Student: How does a binder grip a site where a small greasy patch sits among hydroxyl groups and positive charges? That is the problem posed by this target, a winged helix-turn-helix domain-containing protein from Paenibacillaceae.

The target sequence, possibly one domain of the protein, is: MQAQLRRHRPQSSYPAKVLRLNKLVLDIDNYVLRNDGKSFPVTPVECKLLALFMQNPDRVLTKREIYKQVWNHENFDGNNLSVFISKLRNILEPTEGSPHYLHSIRGIGYKFSGDGQ

The starting design, an 83-residue minibinder, is: SNPALNLPPSPKIIKLMKDKADKIGKKYEPEYGKELRGNVAMLRAEGSTLKEFINTWADAAEDMEEAAAKEVLAFLKKIAALQ

In silico complex, binder last:
Amino acid sequence: MQAQLRRHRPQSSYPAKVLRLNKLVLDIDNYVLRNDGKSFPVTPVECKLLALFMQNPDRVLTKREIYKQVWNHENFDGNNLSVFISKLRNILEPTEGSPHYLHSIRGIGYKFSGDGQ
Amino acid sequence: SNPALNLPPSPKIIKLMKDKADKIGKKYEPEYGKELRGNVAMLRAEGSTLKEFINTWADAAEDMEEAAAKEVLAFLKKIAALQ
């Protein structure tokens, strides 16, 4: 065996469709979020939204950018984002001691805290 | 915890929420009222529980100016007690 080939075997972070951040593991292909070892099924929209946030930790994402990435502008009315934020918080922050992943930036959008602070 | 929170809101609660959304929009910003109304419509169509309605409105209030947010949160406490 060639040690370099074993060491250099493509560790495909793509198209692996598994995102890891802090205590979160998102399995995009199977629509499951694992949060600190507990599994939560997610809908396709929730999955897209989680992936967007987990790939952009600690960055303020505007409401417009979120709608563009998740809903392709065609369904943009701006009035329902908080429904989906609340659904995500139910699985991201299931108890009072849970990390605070999603932060509202008033009038702009949301920030996903990479360390849950 | 109030077990009634795990049930869909009653028609009375729905009407109160729609009226409050309209009042918030008129008093503060129309966009606040539109968002709150849109939340009610979507959550109702999904058969969501009162707890989900309350949490969604509380999350929406985070984007509002402080006076509007305080008014929404005070209202949410009242409707939680009514059901």

Tutor: It has to cover the patch without stranding polar groups away from water. All structures and binding changes here are computed predictions, not observations.

On binder helix 2, E35 and N39 hydrogen-bond to target S82, while N39, M42 and L43 gather around target V83. M42 also meets target N80 and F84, and E46 forms a salt bridge with target K87. On helix 3, T56 rests against target V83, D59 and E62 pair with target R89, and D63 pairs with target K63. Each round alters the template, meaning the best design so far.

Student: True or false: L43F weakens predicted binding to the target.

Tutor: True, predicted binding becomes far weaker. Binder L43 lies against target V83, and with phenylalanine there is no reliable model of the complex. The rigid ring may be too bulky for that space.

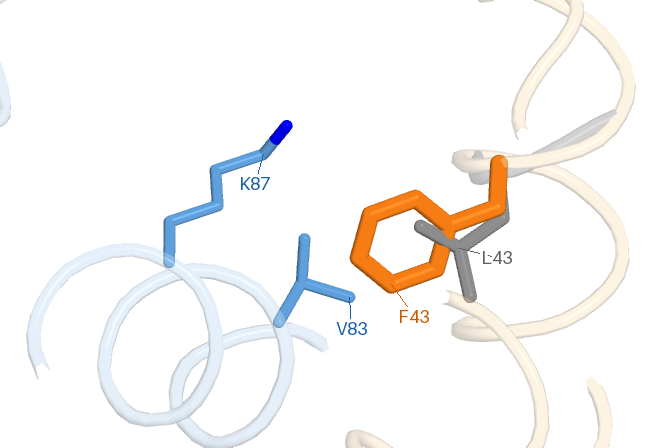
L43F is overlaid on the earlier design's pose near target V83 and K87, with the old side chain gray, the new one orange and target residues blue. Each close-up shows one of several predicted models, with close polar atoms joined by dashes; the description keeps to bonds found in a majority of the models.

Student: Does K34N/L43W improve complementarity at the interface?

Tutor: No, modelled binding worsens greatly. Binder K34 only grazes target N79, whereas L43 helps cover target V83, and the variant cannot be placed with confidence. Another aromatic ring at 43 again suggests crowding, though K34N may contribute.

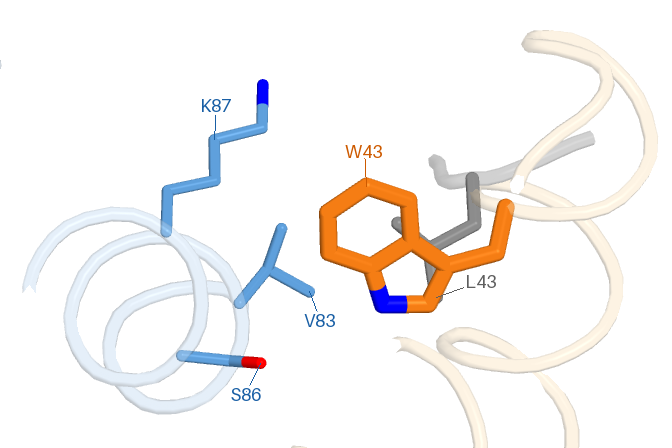
L43W is shown with target V83, S86 and K87.

Student: I'd welcome your opinion on whether M64F pushes predicted affinity up or down.

Tutor: Up, in the prediction, so M64F enters the template. This binder loop residue hydrogen-bonds to target R106 through its backbone both before and after. The contacts therefore don't explain the gain.

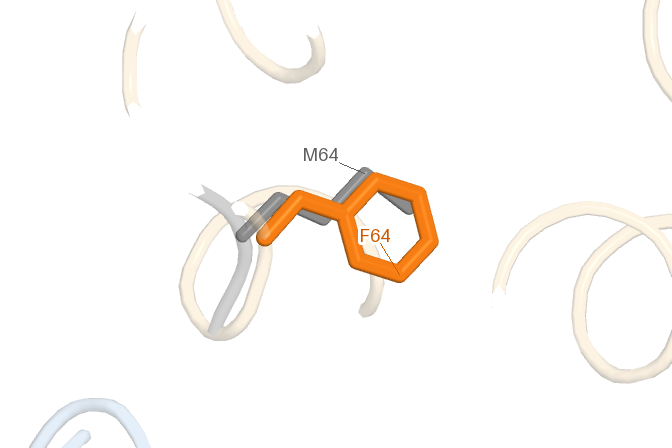
M64F is shown, with no target residue near enough to draw.

Student: True or false: L50R/E66D makes for a weaker binder in the model.

Tutor: True, it is predicted to be weaker. Binder position 50, on helix 3, has no lasting target contact either way. On helix 4, D66 turns a glancing contact with target R106 into a salt bridge. That apparent gain doesn't explain the loss; perhaps replacing the leucine disturbs the binder's own packing.

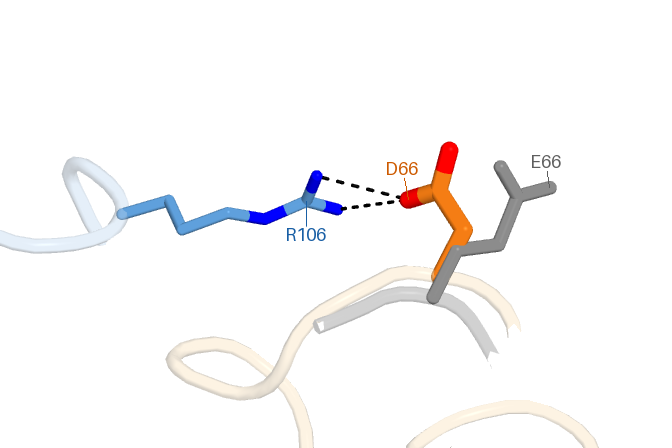
E66D is shown with target R106.

Student: Does L43I/E46L make the two surfaces fit better?

Tutor: No, computed binding is far worse, and no dependable pose emerges. In the template, L43 touches target V83 and E46 pairs with target K87. Isoleucine reshapes the first contact, and leucine offers the lysine no polar partner. This round can't separate those effects.

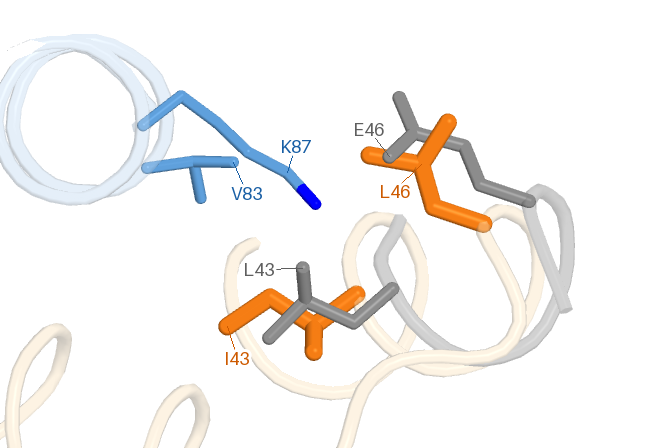
L43I/E46L is shown with target V83 and K87.

Student: Which way would you expect D59N to move affinity?

Tutor: Down, the model says. Binder D59 has a hydrogen bond to target S86 and a salt bridge to target R89. Asparagine still lies against both, but loses the S86 bond and holds R89 by a neutral hydrogen bond. It seems to give up polar attraction without gaining new packing.

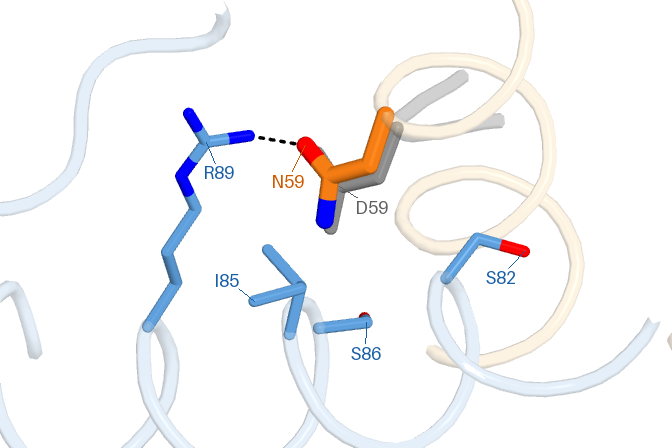
D59N is shown with target S82, I85, S86 and R89.

Student: True or false: F64Y/E66Y loosens the predicted grip on the target.

Tutor: True, modelled binding weakens. Binder Y64 keeps the backbone hydrogen bond to target R106, and Y66 merely brushes that arginine, as the glutamate does. Neither tyrosine adds a contact, and the cause of the decline is unclear.

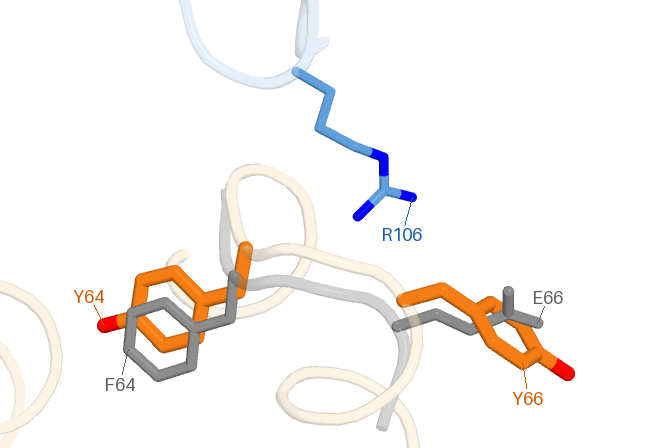
F64Y/E66Y is shown with target R106.

Student: Does N39R/D59N improve complementarity?

Tutor: No, predicted binding falls sharply, leaving no trustworthy pose. In the template, N39 bonds to target S82 and sits against V83, while D59 engages target S86 and R89. D59N alone costs less, so the long, charged arginine probably adds damage where a compact amide fits.

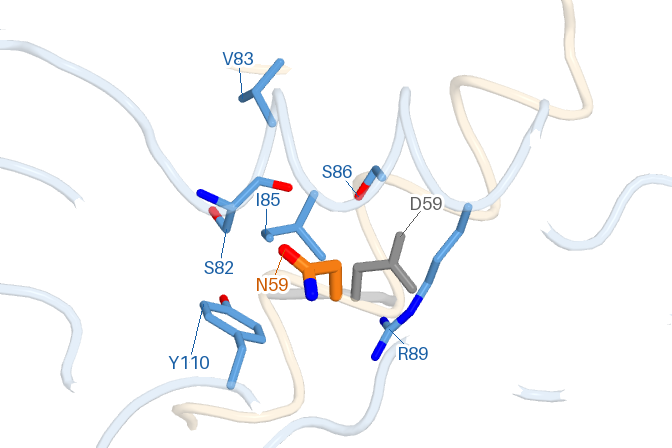
D59N, from N39R/D59N, is shown with target residues including S82, S86 and R89.

Student: What is your view of T56W/A60T: predicted affinity up or down?

Tutor: Far down, by the calculation. Binder T56 rests on target V83, and A60 just reaches target S82. Both changes add bulk to this face of helix 3, and the variant has no convincing placement. Crowding is plausible, but neither change can be blamed alone.

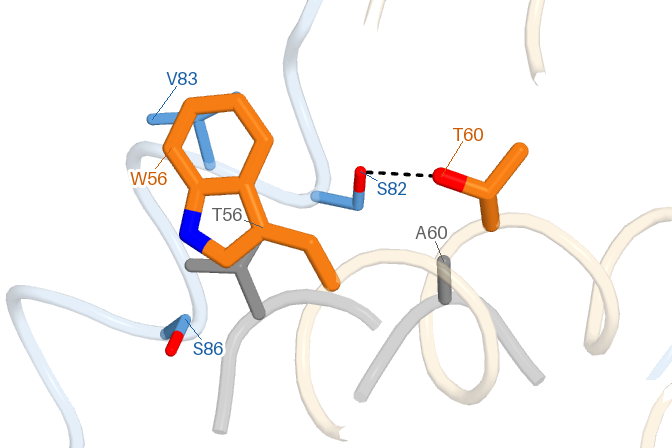
T56W/A60T is shown with target S82, V83 and S86.

Student: True or false: N39Q weakens computed binding.

Tutor: True, and the predicted loss is large. Glutamine keeps the amide and adds just one methylene, yet the complex can no longer be modelled reliably. Binder N39 presumably has just the reach to bond with target S82 while nestling against V83.

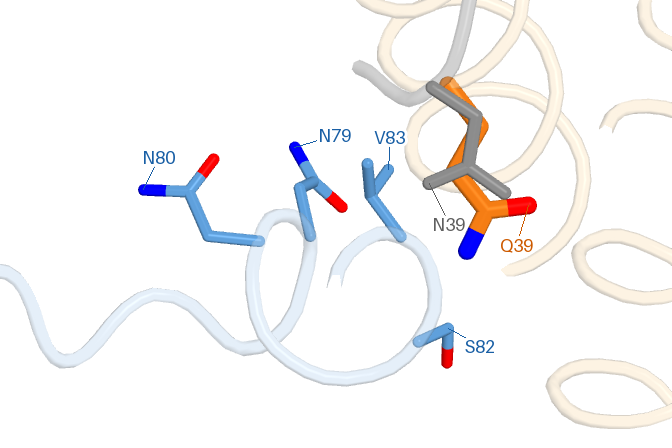
N39Q is shown with target N79, N80, S82 and V83.

Student: Does W57F give a better match to the target?

Tutor: No, predicted binding is essentially unchanged, and the template keeps W57. Neither ring at this helix 3 position makes steady contact with the target. The contact between binder L43 and target V83 drops out, at no evident cost.

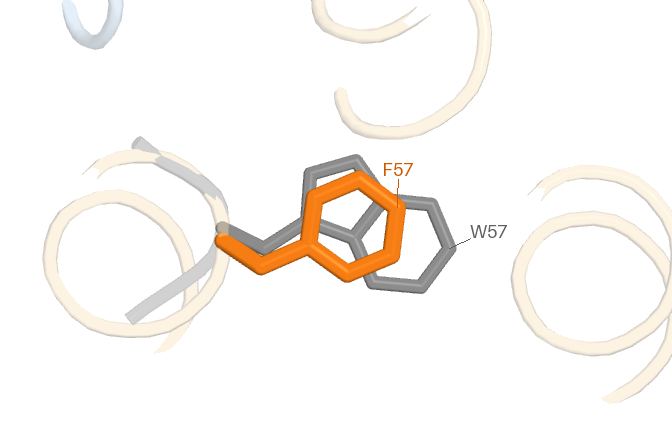
W57F is shown, with no target residue within drawing range.

Student: I'd like your opinion on whether E52A/F64R raises or lowers expected affinity.

Tutor: It lowers predicted affinity a great deal. Binder position 52 has no steady target contact as glutamate or alanine. R64 retains the backbone bond to target R106 but brings positive charge close to target K63. Repulsion is a reasonable inference, although removing the acid at 52 may also matter.

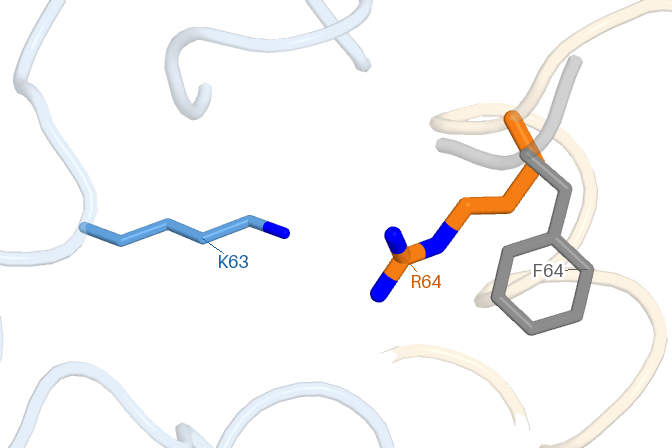
F64R is shown with target K63.

Student: True or false: N55Q/D59H gives a weaker binder in the prediction.

Tutor: True, computed binding is weaker. Binder position 55 skims target S86 and N90 either way. H59 keeps the hydrogen bond to target S86 and lies against S86 and R89, but the salt bridge is gone. As with asparagine, nothing new seems to compensate, though N55Q isn't tested separately.

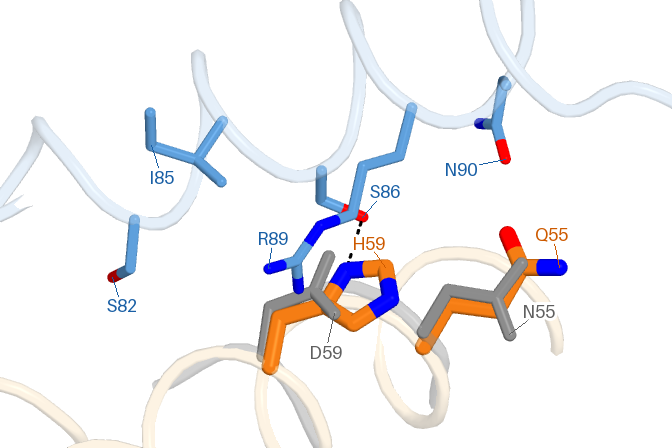
N55Q/D59H is shown with target S82, I85, S86, R89 and N90.

Student: Does E62D/D63N improve the fit at the interface?

Tutor: No, modelled binding is much worse. The shorter binder D62 still touches target S104 but no longer pairs with R89. Binder N63 lies against target K63 and bonds to the backbone at G107 and G109, without the old salt bridge. Losing both charge pairs together probably outweighs the added hydrogen bonding.

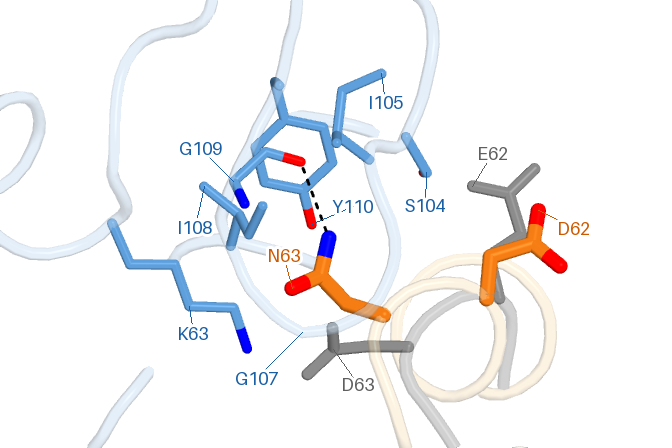
E62D/D63N is shown with target residues including K63, S104, G107 and G109.

Student: Would you say E52R sends predicted affinity up or down?

Tutor: Steeply down, in the model. Binder E52 has no lasting target contact, while arginine gains a hydrogen bond to target S86, so contacts alone don't account for it. Perhaps reversing the charge is costly opposite a target helix carrying K87 and R89. That would also fit the round containing E52A.

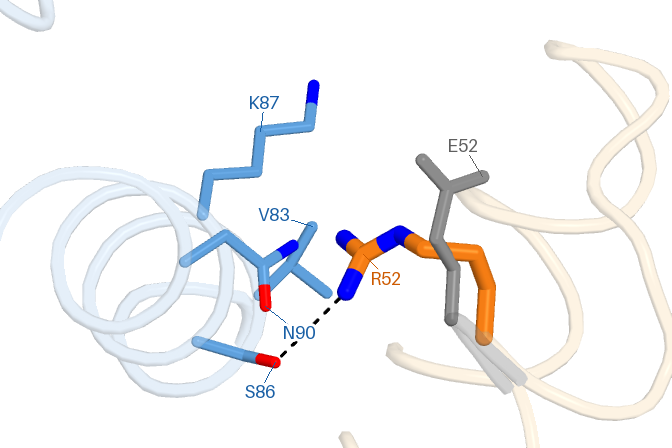
E52R is shown with target V83, S86, K87 and N90.

Student: True or false: L43I/D63M weakens modelled binding.

Tutor: False; predicted binding barely shifts, and the template stays. Binder I43 still meets target V83. M63 gives up the salt bridge to target K63 and the hydrogen bond to G107, and instead lies against target K63, I105, G107, I108, G109 and Y110. Binder E62 also gains a hydrogen bond to target S104. Broad packing may repay the lost charge pair. Since isoleucine is tolerated here, E46L looks the likelier problem in L43I/E46L.

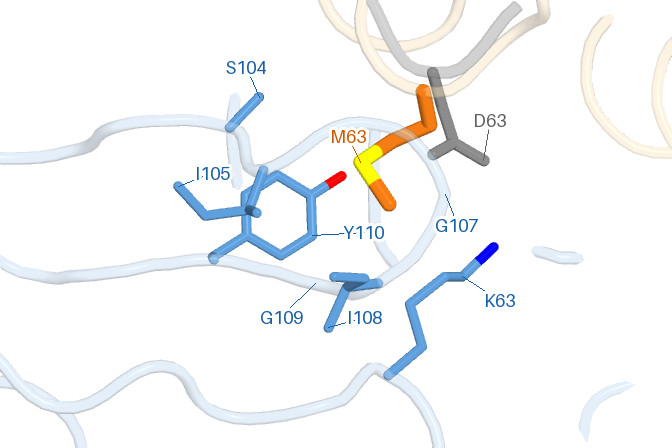
D63M is shown with target K63, S104, I105 and G107 through Y110.

Student: Does D63E improve complementarity with the target?

Tutor: No, predicted binding worsens. Binder E63 keeps the hydrogen bond to the target's G107 backbone and adds one to S104, but touches target K63 without forming a salt bridge. The extra length seems to misplace the charge without supplying methionine's broad packing.

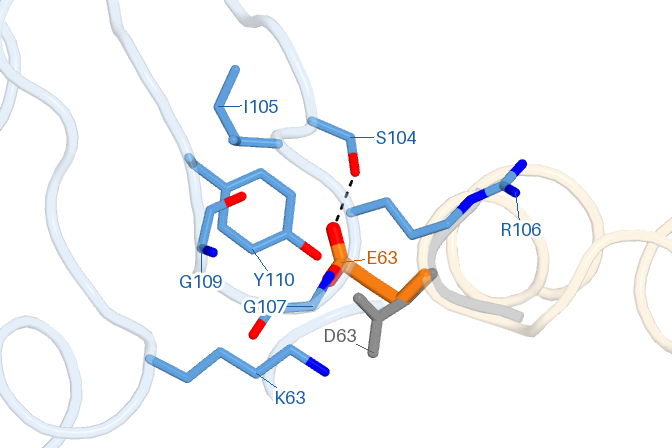
D63E is shown with target residues including K63, S104 and G107.

Student: What is your opinion of N55D/D59T: does computed affinity rise or fall?

Tutor: It is predicted to rise, and both changes join M64F in the template. Binder T59 gives up aspartate's contacts with target S86 and R89 and settles against S82 and I85, where its methyl group may suit the isoleucine. Binder D55 still only skims target S86 and N90, but might replace the negative charge lost at 59. Neither change is isolated, so the credit belongs to the pair.

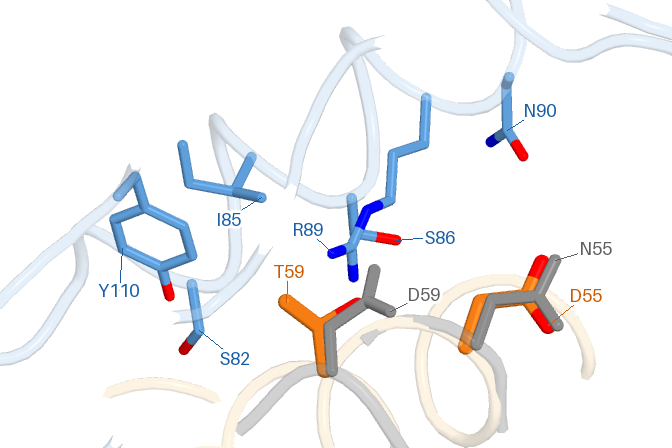
N55D/D59T is shown with target S82, I85, S86, R89, N90 and Y110.

Student: True or false: E46Q makes predicted binding weaker.

Tutor: False; it hardly moves in the model, and the template keeps E46. The salt bridge to target K87 becomes a hydrogen bond. A polar partner seems sufficient there, which fits the suspicion about leucine.

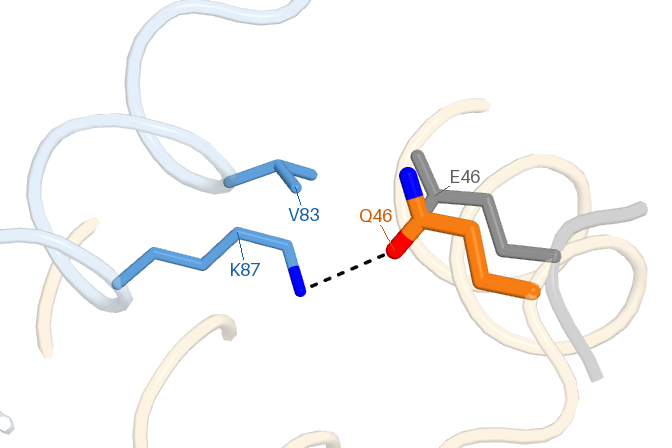
E46Q is shown with target V83 and K87.

Student: Which design comes out best overall?

Tutor: The one carrying N55D/D59T/M64F. It is predicted to bind far better than the starting design, and its interface is modelled with confidence.

Its sequence is: SNPALNLPPSPKIIKLMKDKADKIGKKYEPEYGKELRGNVAMLRAEGSTLKEFIDTWATAAEDFEEAAAKEVLAFLKKIAALQ

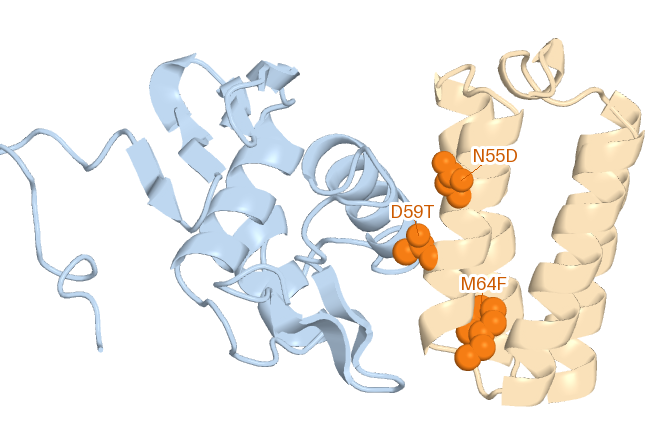
The whole final complex is shown with the target pale blue, the binder pale orange and the side chains of N55D/D59T/M64F as orange spheres.

Student: So what does this target want from a binder?

Tutor: The predictions favor a close fit around target S82 and V83. Binder E35 and N39 supply hydrogen bonds, M42 and an aliphatic residue at 43 supply nonpolar cover, and the compact T56 and T59 pack alongside, with T59 reaching target I85. They disfavor longer side chains at 39, aromatic rings at 43, and added bulk at 56 and 60 together.

Around that patch, they favor partners for the target's positive charges: binder E62 for target R89, glutamate or glutamine at 46 for target K87, and aspartate at 63 for target K63. Methionine at binder 63 is tolerated alongside L43I, while glutamate fares worse. Giving up the acid at 59 pays only as threonine accompanied by D55.

Phenylalanine is preferred at binder 64, for reasons the contacts leave open, and it is not among the final design's steady contacts. The predictions also argue against adding arginine opposite this basic surface: every variant with a new one fares worse, although only E52R tests that alone.